Student: What is the target, and where does the binder sit?

Tutor: It is a BON domain-containing protein from Nitriliruptor sp. The binder, a nanobody, covers an arginine-rich helix and the adjoining loop and strand. All structures here are predicted, and the outcomes are computed from them rather than measured.

Student: The target sequence is: MTLPKGGRYEFHVTQRLTREAVEAFPGFAVASAPSGTVLLGHVRDDDELRDILSRMQRLRLSILDVHRLPDRPGGDQPGDADARHRSPPSPVR

The starting nanobody is: QVQLQESGGGLVQPGGSLRLSCAASGSTFSRFMLGWYRQPPGKQREWVATITPNGLTIYADSVKGRFAISRDNAKNTVYLQMNDLKPEDTAVYYCNADSPRGESWGQGTQVTVSS

In silico complex, binder last:
């Protein structure tokens, strides 16, 4: 059995994340949006997707939306994301 | 704290449909992330679908377009509508309720898809 290649996922939650909460999602880009926070990152498979959802629940994050971004040559385009294009992904450090 | 009981499993021919139900007692469902898992014969339990407290539904790739999860908070019940069933959907199906305090599991209901 060959595991499928992962995909890039976008998670929208209503809360702003503390630094501690951001550290629970290593490797994810975190950005502000009018509706709360957008997390963008690679998800290996369905098991990891479910684990991320559970972690969000345990952190009491209210999940507004989850979707897989289209696979495209040359990288992802967050055109359907609710985030405005005037705010590039912020480093969270 | 929440107790879960699945029902609605059975034997069905390929291409058929079943609707599973999972009733909760001992606690109110409304703040729980609810889901369905399955354990095929001789394999590990695998995630099938999740519905969040606000009604967002998320599915494993193998069931997208064929299965639909829903919840009725007034009845403390979560459902799984399974359509276009295939032999590989044969499994014991488990209901799951997830909260910051942890997970609760039902005892399972058998679904068998065979000619």
């Amino acid at each position: 059995m060959t595991l499928p290649k992962g995909g890039r996922y976008e998670f929208h939650v209503t809360q702003r994340l503390t630094r501690e909460a951001v550290e629970a999602f290593p490797g994810f880009a975190v950005a502000s949006a009018p509706s709360g926070t957008v997390l963008l990152g690679h998800v290996r498979d369905d098991d990891e997707l479910r684990d991320i959802l559970s972690r969000m629940q345990r952190l009491r994050l209210s999940i507004l939306d989850v979707h897989r971004l289209p696979d495209r040559p040359g990288g992802d385009q967050p055109g359907d994301a609710d985030a405005r294009h005037r705010s590039p992904p912020s480093p969270v450090r | 704290q929440v107790q879960l009981q699945e029902s609605g499993g059975g034997l069905v021919q390929p291409g058929g449909s079943l609707r599973l139900s999972c009733a909760a007692s001992g606690s109110t469902f409304s703040r729980f992330m609810l889901g369905w898992y399955r354990q095929p014969p001789g394999k590990q339990r695998e995630w099938v679908a999740t519905i969040t407290p606000n009604g967002l539904t998320i599915y494993a790739d193998s069931v997208k377009g064929r299965f639909a999860i829903s919840r009725d908070n007034a009845k403390n019940t979560v459902y799984l509508q399974m359509n276009d069933l295939k032999p590989e959907d044969t499994a014991v199906y488990y209901c799951n309720a997830d909260s910051p305090r942890g997970e609760s599991w039902g005892q399972g209901t058998q679904v068998t898809v065979s000619s």

How do they meet?

Tutor: With each chain numbered sequentially, not by an antibody scheme, the nanobody's framework meets target Asp46, Leu49 and Arg50. CDR1 and CDR3 gather around target Gln57, while CDR2 reaches target Ile63 to Val66.

Student: What do p.Asn54Ser and p.Ser99Thr do to the nanobody?

Tutor: Asn54 in CDR2 hydrogen-bonds to the backbone of target Ile63, and the backbone of Ser99 in CDR3 bonds to target Arg58. The mutant ranks lower than the start. Ser54 keeps its bond while Thr99 loses its own, which may be the cost, though neither substitution is isolated.

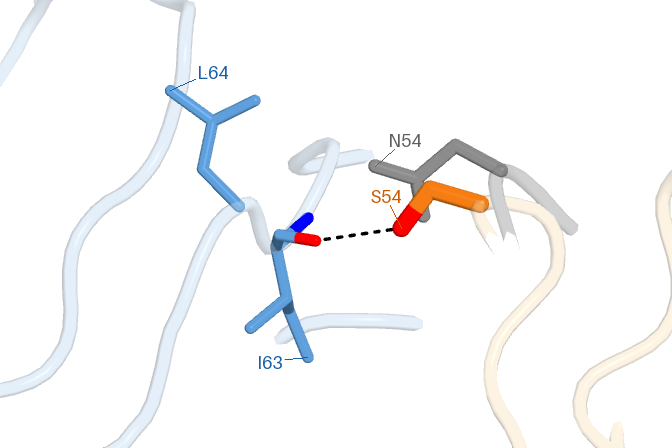
p.Asn54Ser beside target Ile63 and Leu64, with the old side chain gray, the new orange and the target blue. Only one of the repeated predictions is pictured each time, with dashes for its possible hydrogen bonds; the description keeps to bonds found in a majority of the models.

Student: And p.Pro53Leu with p.Pro100Leu?

Tutor: Pro53 in CDR2 grazes target Gln57, and Pro100 in CDR3 rests against target Arg60. The predicted effect is strongly negative. No reliable pose emerges, so contacts cannot say which leucine is responsible.

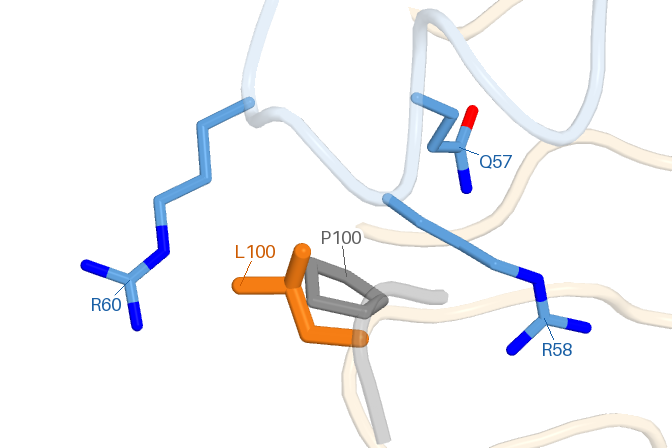
p.Pro100Leu beside target Gln57, Arg58 and Arg60.

Student: What about p.Asp98Ser?

Tutor: Asp98 in CDR3 forms salt bridges with target Arg50 and Arg58, hydrogen-bonds to target Ser54, and bonds through its backbone to target Gln57. The mutant ranks about level. Only the backbone bond survives, suggesting that the charged contacts barely repay the cost of stripping water from aspartate. Asp98 stays.

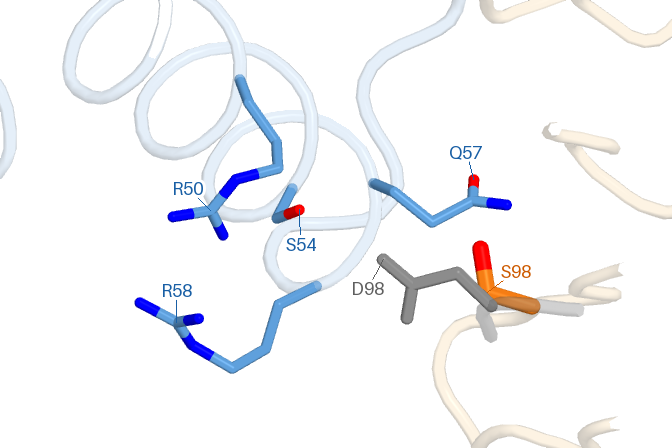
p.Asp98Ser among target Arg50, Ser54, Gln57 and Arg58.

Student: And p.Asp98His?

Tutor: This replaces the same aspartate between the target's arginines. It is predicted to destabilize the complex greatly. The nanobody has no dependable placement; perhaps a rigid ring fits poorly here.

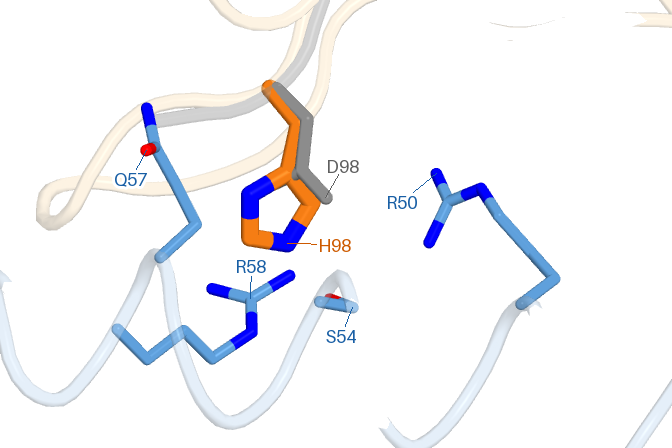
p.Asp98His laid onto the earlier pose, with target Arg50, Ser54, Gln57 and Arg58.

Student: How does p.Leu56Tyr fare?

Tutor: Leu56 in CDR2 lies against Asp65 on the target's strand. The mutant comes out far behind in the prediction. Its pose is uncertain, so crowding by the larger ring is only a guess.

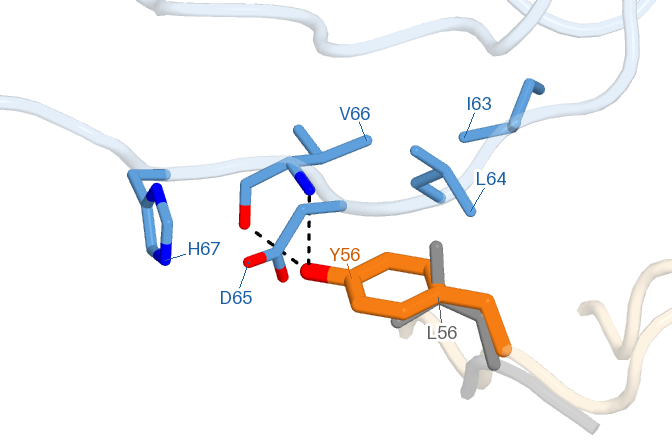
p.Leu56Tyr beside target Ile63 through His67.

Student: What of p.Arg31Ser with p.Ile58Val?

Tutor: Arg31 in CDR1 bonds through its backbone to target Gln57, and Ile58 in CDR2 touches target Leu53 and Val66. This mutant ranks higher and becomes the current lead. Ser31 keeps the bond, and Val58 meets target Leu49 and Leu53. Less positive charge near an arginine-rich helix could help, as could a better hydrophobic fit.

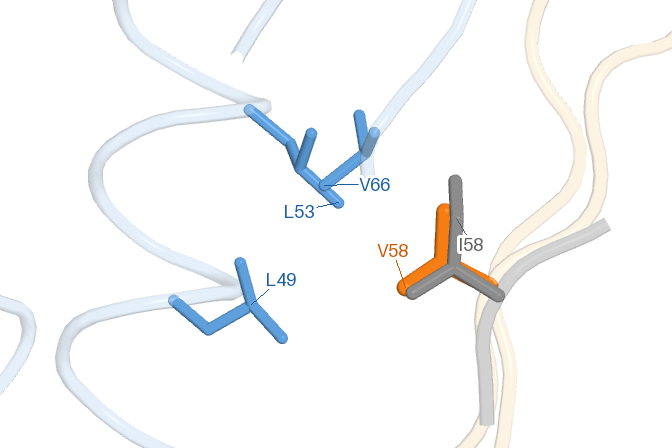
p.Ile58Val beside target Leu49, Leu53 and Val66.

Student: On that background, what do p.Met33Leu and p.Glu103Leu do?

Tutor: Met33 in CDR1 covers target Leu53, Ser54 and Gln57, while Glu103 in CDR3 pairs with target Arg50. The mutant is predicted to bind much more weakly. Leu33 misses target Ser54, and Leu103 cannot form a salt bridge. Either loss may matter.

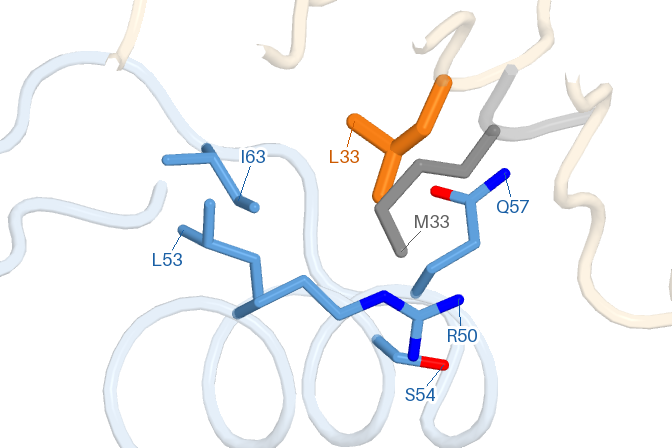
p.Met33Leu near target Leu53, Ser54 and Gln57.

Student: And p.Asn54Ile?

Tutor: Asn54 supplies the hydrogen bond to the backbone of target Ile63. The mutant ranks far lower. Isoleucine touches target Leu64, but its side chain cannot make that bond. Binder Leu56 also loses target Ile63, and binder Asn96 and Asp98 lose their bonds to target Arg50, so a polar anchor here may position the wider interface.

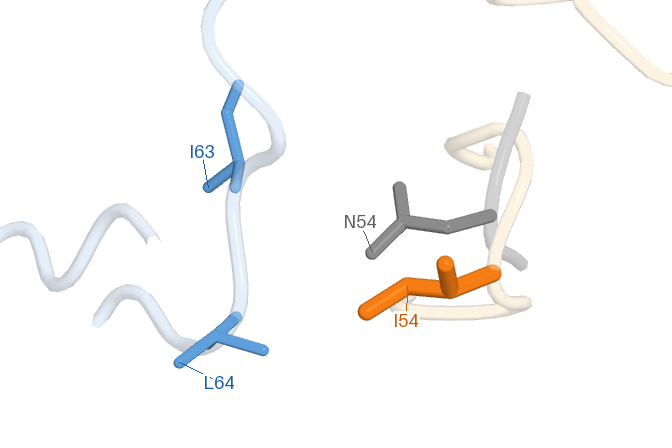
p.Asn54Ile beside target Ile63 and Leu64.

Student: What about p.Met33Asn, p.Pro53Ser, p.Asp98Tyr and p.Gly102Asp together?

Tutor: Met33 and Pro53 both touch target Gln57, Asp98 bridges target Arg50 and Arg58, and Gly102 skims the latter. The predicted effect is strongly negative. With no trustworthy pose, the cause cannot be assigned.

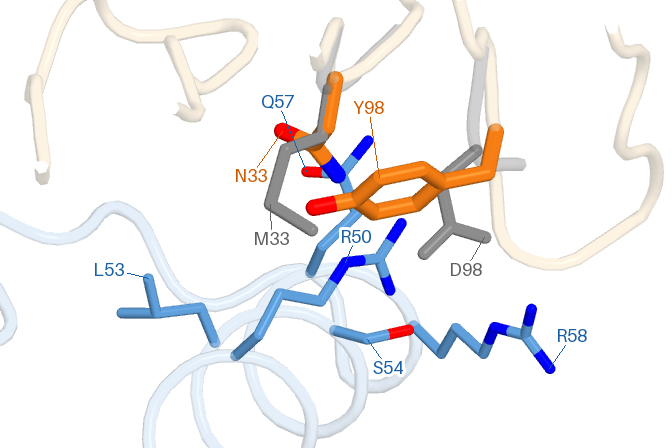
p.Asp98Tyr and p.Met33Asn laid onto the earlier pose, with target Arg50, Leu53, Ser54, Gln57 and Arg58.

Student: And p.Asp98Leu?

Tutor: Asp98 still holds both salt bridges and its bond to target Ser54. The mutant is predicted to bind much more tightly and becomes the current lead. Leu98 lies against target Ser54, Gln57 and Arg58, with a backbone bond to Gln57, and binder Pro100 gains contact with that arginine. Binder Tyr37, Asn96 and Glu103 lose their polar links to target Arg50. Arginine and glutamine have hydrocarbon stems, and covering those apparently outweighs pairing charges here.

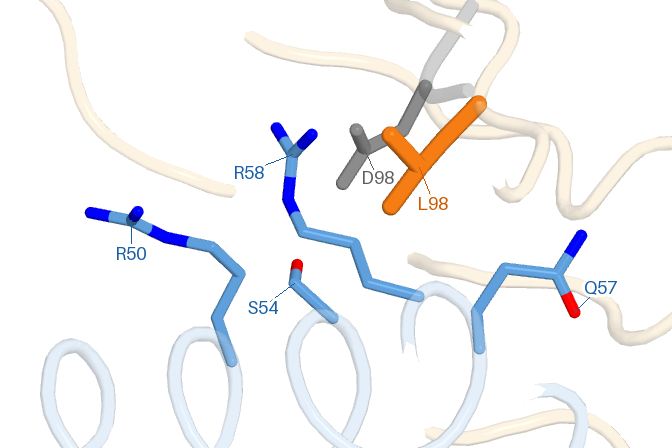
p.Asp98Leu among target Arg50, Ser54, Gln57 and Arg58.

Student: What does p.Leu98Ile do?

Tutor: Leu98 spans target Ser54, Gln57 and Arg58. Its isomer comes out far behind in the prediction. Both Ile98 and binder Pro100 lose hold of target Arg58, although binder Tyr37 regains its bond to target Arg50. Isoleucine branches nearer the backbone, so shape seems to matter as well as hydrophobicity.

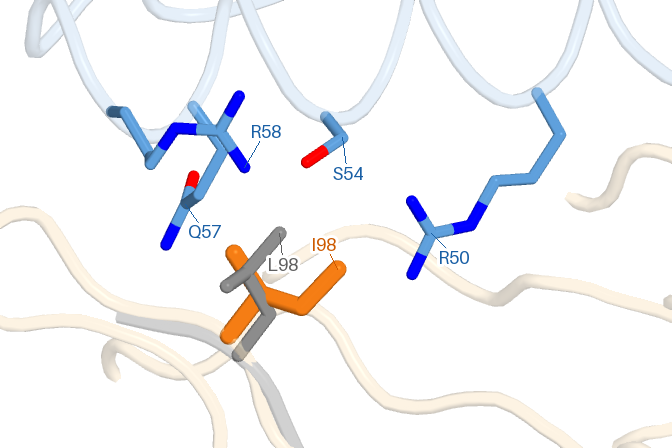
p.Leu98Ile among target Arg50, Ser54, Gln57 and Arg58.

Student: And p.Phe32Leu?

Tutor: Phe32 in CDR1 only brushes target Gln57. The predicted effect is neutral. Leucine is equally peripheral, which probably explains it, and the current lead keeps Phe32.

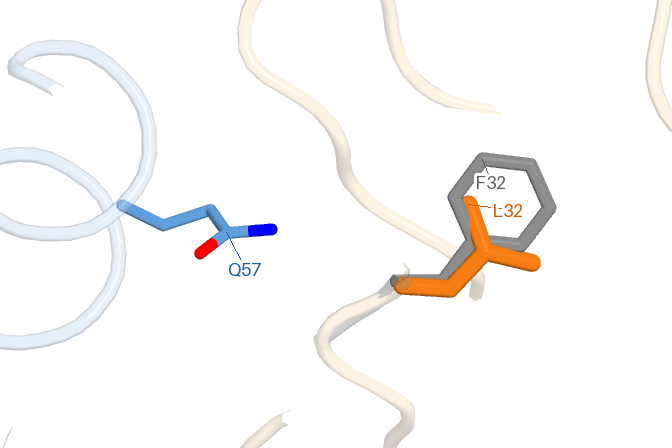
p.Phe32Leu beside target Gln57.

Student: How about p.Pro100Val?

Tutor: Pro100 rests on target Arg58 and Arg60. The mutant ranks far lower. Valine keeps both contacts, but binder Leu98 loses target Arg58. The loop may shift, though the contacts hardly explain so large a drop.

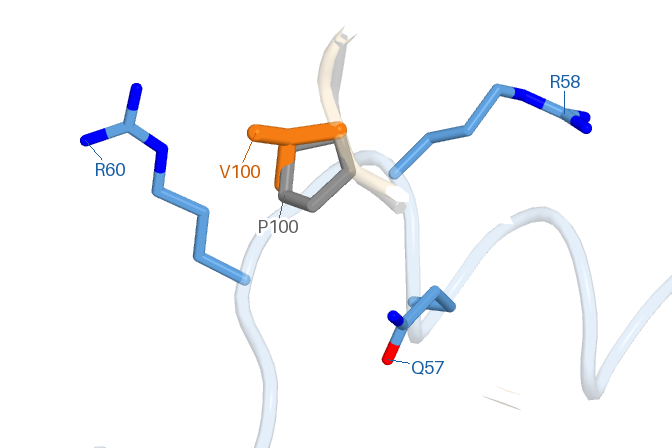
p.Pro100Val beside target Gln57, Arg58 and Arg60.

Student: What happens with p.Ser31Ala, p.Asn54Ile, p.Leu56Trp and p.Glu103Tyr?

Tutor: Ser31 and Asn54 bond to target Gln57 and Ile63 respectively, Leu56 covers target Ile63, Asp65 and Val66, and Glu103 now pairs with target Arg58. The combination is predicted to destabilize the complex severely. No convincing pose results. Ile54 is unfavorable alone on an earlier background, and bulky Trp56 may add to that.

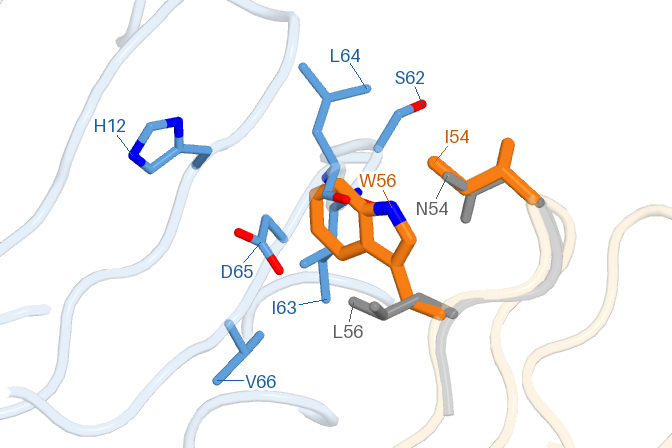
p.Leu56Trp and p.Asn54Ile laid onto the earlier pose, with target His12 and Ser62 through Val66.

Student: And p.Thr52Val with p.Leu98Asn?

Tutor: Thr52 in CDR2 just reaches target Ile63, and Leu98 covers the helix around target Gln57. The mutant is predicted to bind far more weakly. Val52 remains marginal and Asn98 keeps only its backbone bond, while binder Leu56 loses target Ile63 and binder Pro100 loses target Arg58. Lost leucine packing is plausible as the cause, but not isolated.

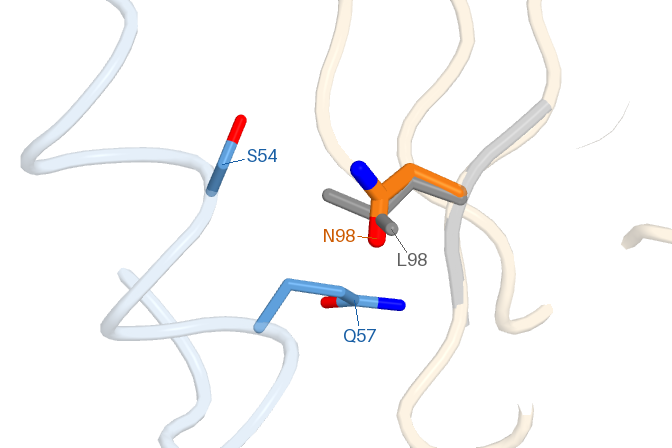
p.Leu98Asn beside target Ser54 and Gln57, with the old binder laid onto the new pose.

Student: What about p.Phe32Leu, p.Leu56Val, p.Arg101Asp and p.Gly102Glu?

Tutor: Phe32 grazes target Gln57, Leu56 covers target Ile63, Asp65 and Val66, and Arg101 and Gly102 in CDR3 have no consistent partner. The mutant comes out ahead in the prediction, and all four substitutions enter the current lead. Asp101 forms a salt bridge with target Arg60, Val56 touches target Ile63, Leu64 and Asp65, and binder Thr52 settles against target Ile63. Leu32 stays marginal, Glu102 finds no partner, and binder Leu98 loses target Arg58. The new charge pair and the CDR2 repacking are both candidate explanations.

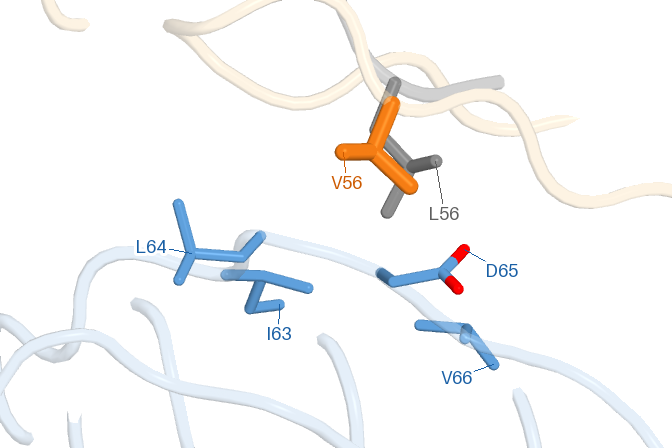
p.Leu56Val beside target Ile63 through Val66.

Student: And p.Leu32Tyr, p.Leu98Thr, p.Ser99Pro and p.Pro100Asn?

Tutor: Leu32 and Ser99 skim target Gln57, Leu98 covers target Ser54 and Gln57, and Pro100 meets target Arg58 and Arg60. The mutant ranks far lower. Tyr32 and Pro99 remain peripheral, Thr98 loses target Ser54, and Asn100 merely brushes target Arg58. Thinner CDR3 packing probably contributes.

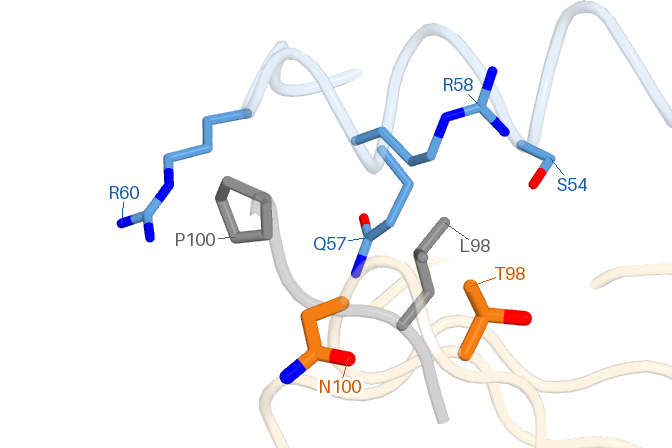
p.Leu98Thr and p.Pro100Asn beside target Ser54, Gln57, Arg58 and Arg60.

Student: What do p.Leu32Asn and p.Pro100Ser do?

Tutor: Leu32 lies at the edge of target Gln57, and Pro100 against target Arg58 and Arg60. The prediction is essentially unchanged, and the current lead stays. Asn32 is still marginal, while Ser100 keeps both contacts and adds a hydrogen bond to target Arg60.

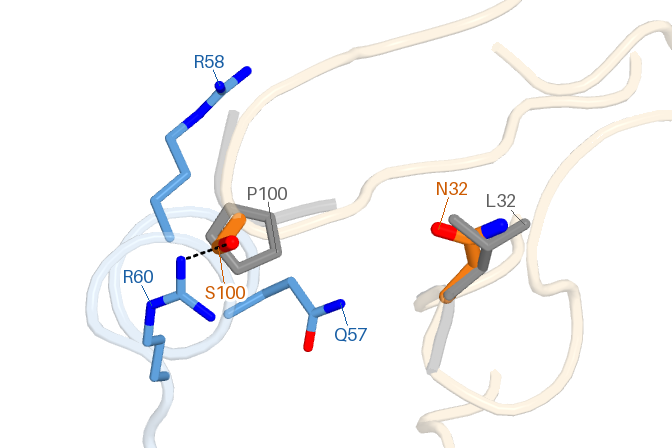
p.Pro100Ser and p.Leu32Asn beside target Gln57, Arg58 and Arg60.

Student: And p.Pro100Ser alone?

Tutor: Pro100 starts against the same target arginines. This mutant also ranks about level and is not kept. Serine again touches both and bonds to target Arg60, perhaps offsetting the loss of proline's rigidity.

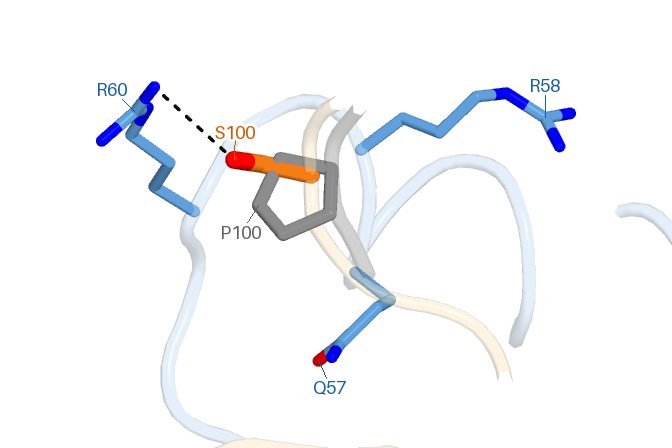
p.Pro100Ser beside target Gln57, Arg58 and Arg60.

Student: Which design is best overall?

Tutor: The one carrying p.Arg31Ser, p.Phe32Leu, p.Leu56Val, p.Ile58Val, p.Asp98Leu, p.Arg101Asp and p.Gly102Glu. It ranks far higher than the start, with a confidently predicted interface.

Its sequence is: QVQLQESGGGLVQPGGSLRLSCAASGSTFSSLMLGWYRQPPGKQREWVATITPNGVTVYADSVKGRFAISRDNAKNTVYLQMNDLKPEDTAVYYCNALSPDEESWGQGTQVTVSS

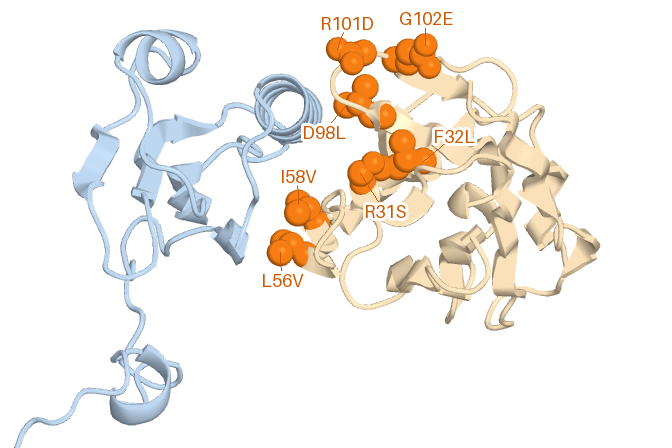
The final complex, with the target pale blue, the binder pale orange and side chains differing from the start as orange spheres.

Student: So what does this target want from a binder?

Tutor: The predictions favor well-fitted hydrophobic packing on the helix, despite its positive charge. The clearest case is binder Leu98 against target Ser54 and Gln57. Binder Met33 and Val58 cover target Leu53, while framework Tyr37 and Trp47, never varied, lie against target Arg50.

In CDR2 they favor a hydrogen-bonding side chain at 54 for the backbone of target Ile63, and a modest aliphatic one at 56. In CDR3, proline or serine suits 100, and aspartate at 101 can pair with target Arg60, although its benefit appears only alongside other substitutions. Binder position 32 seems tolerant.

They argue against histidine or isoleucine in place of Leu98, isoleucine at 54, valine at 100 and large aromatic rings at 56.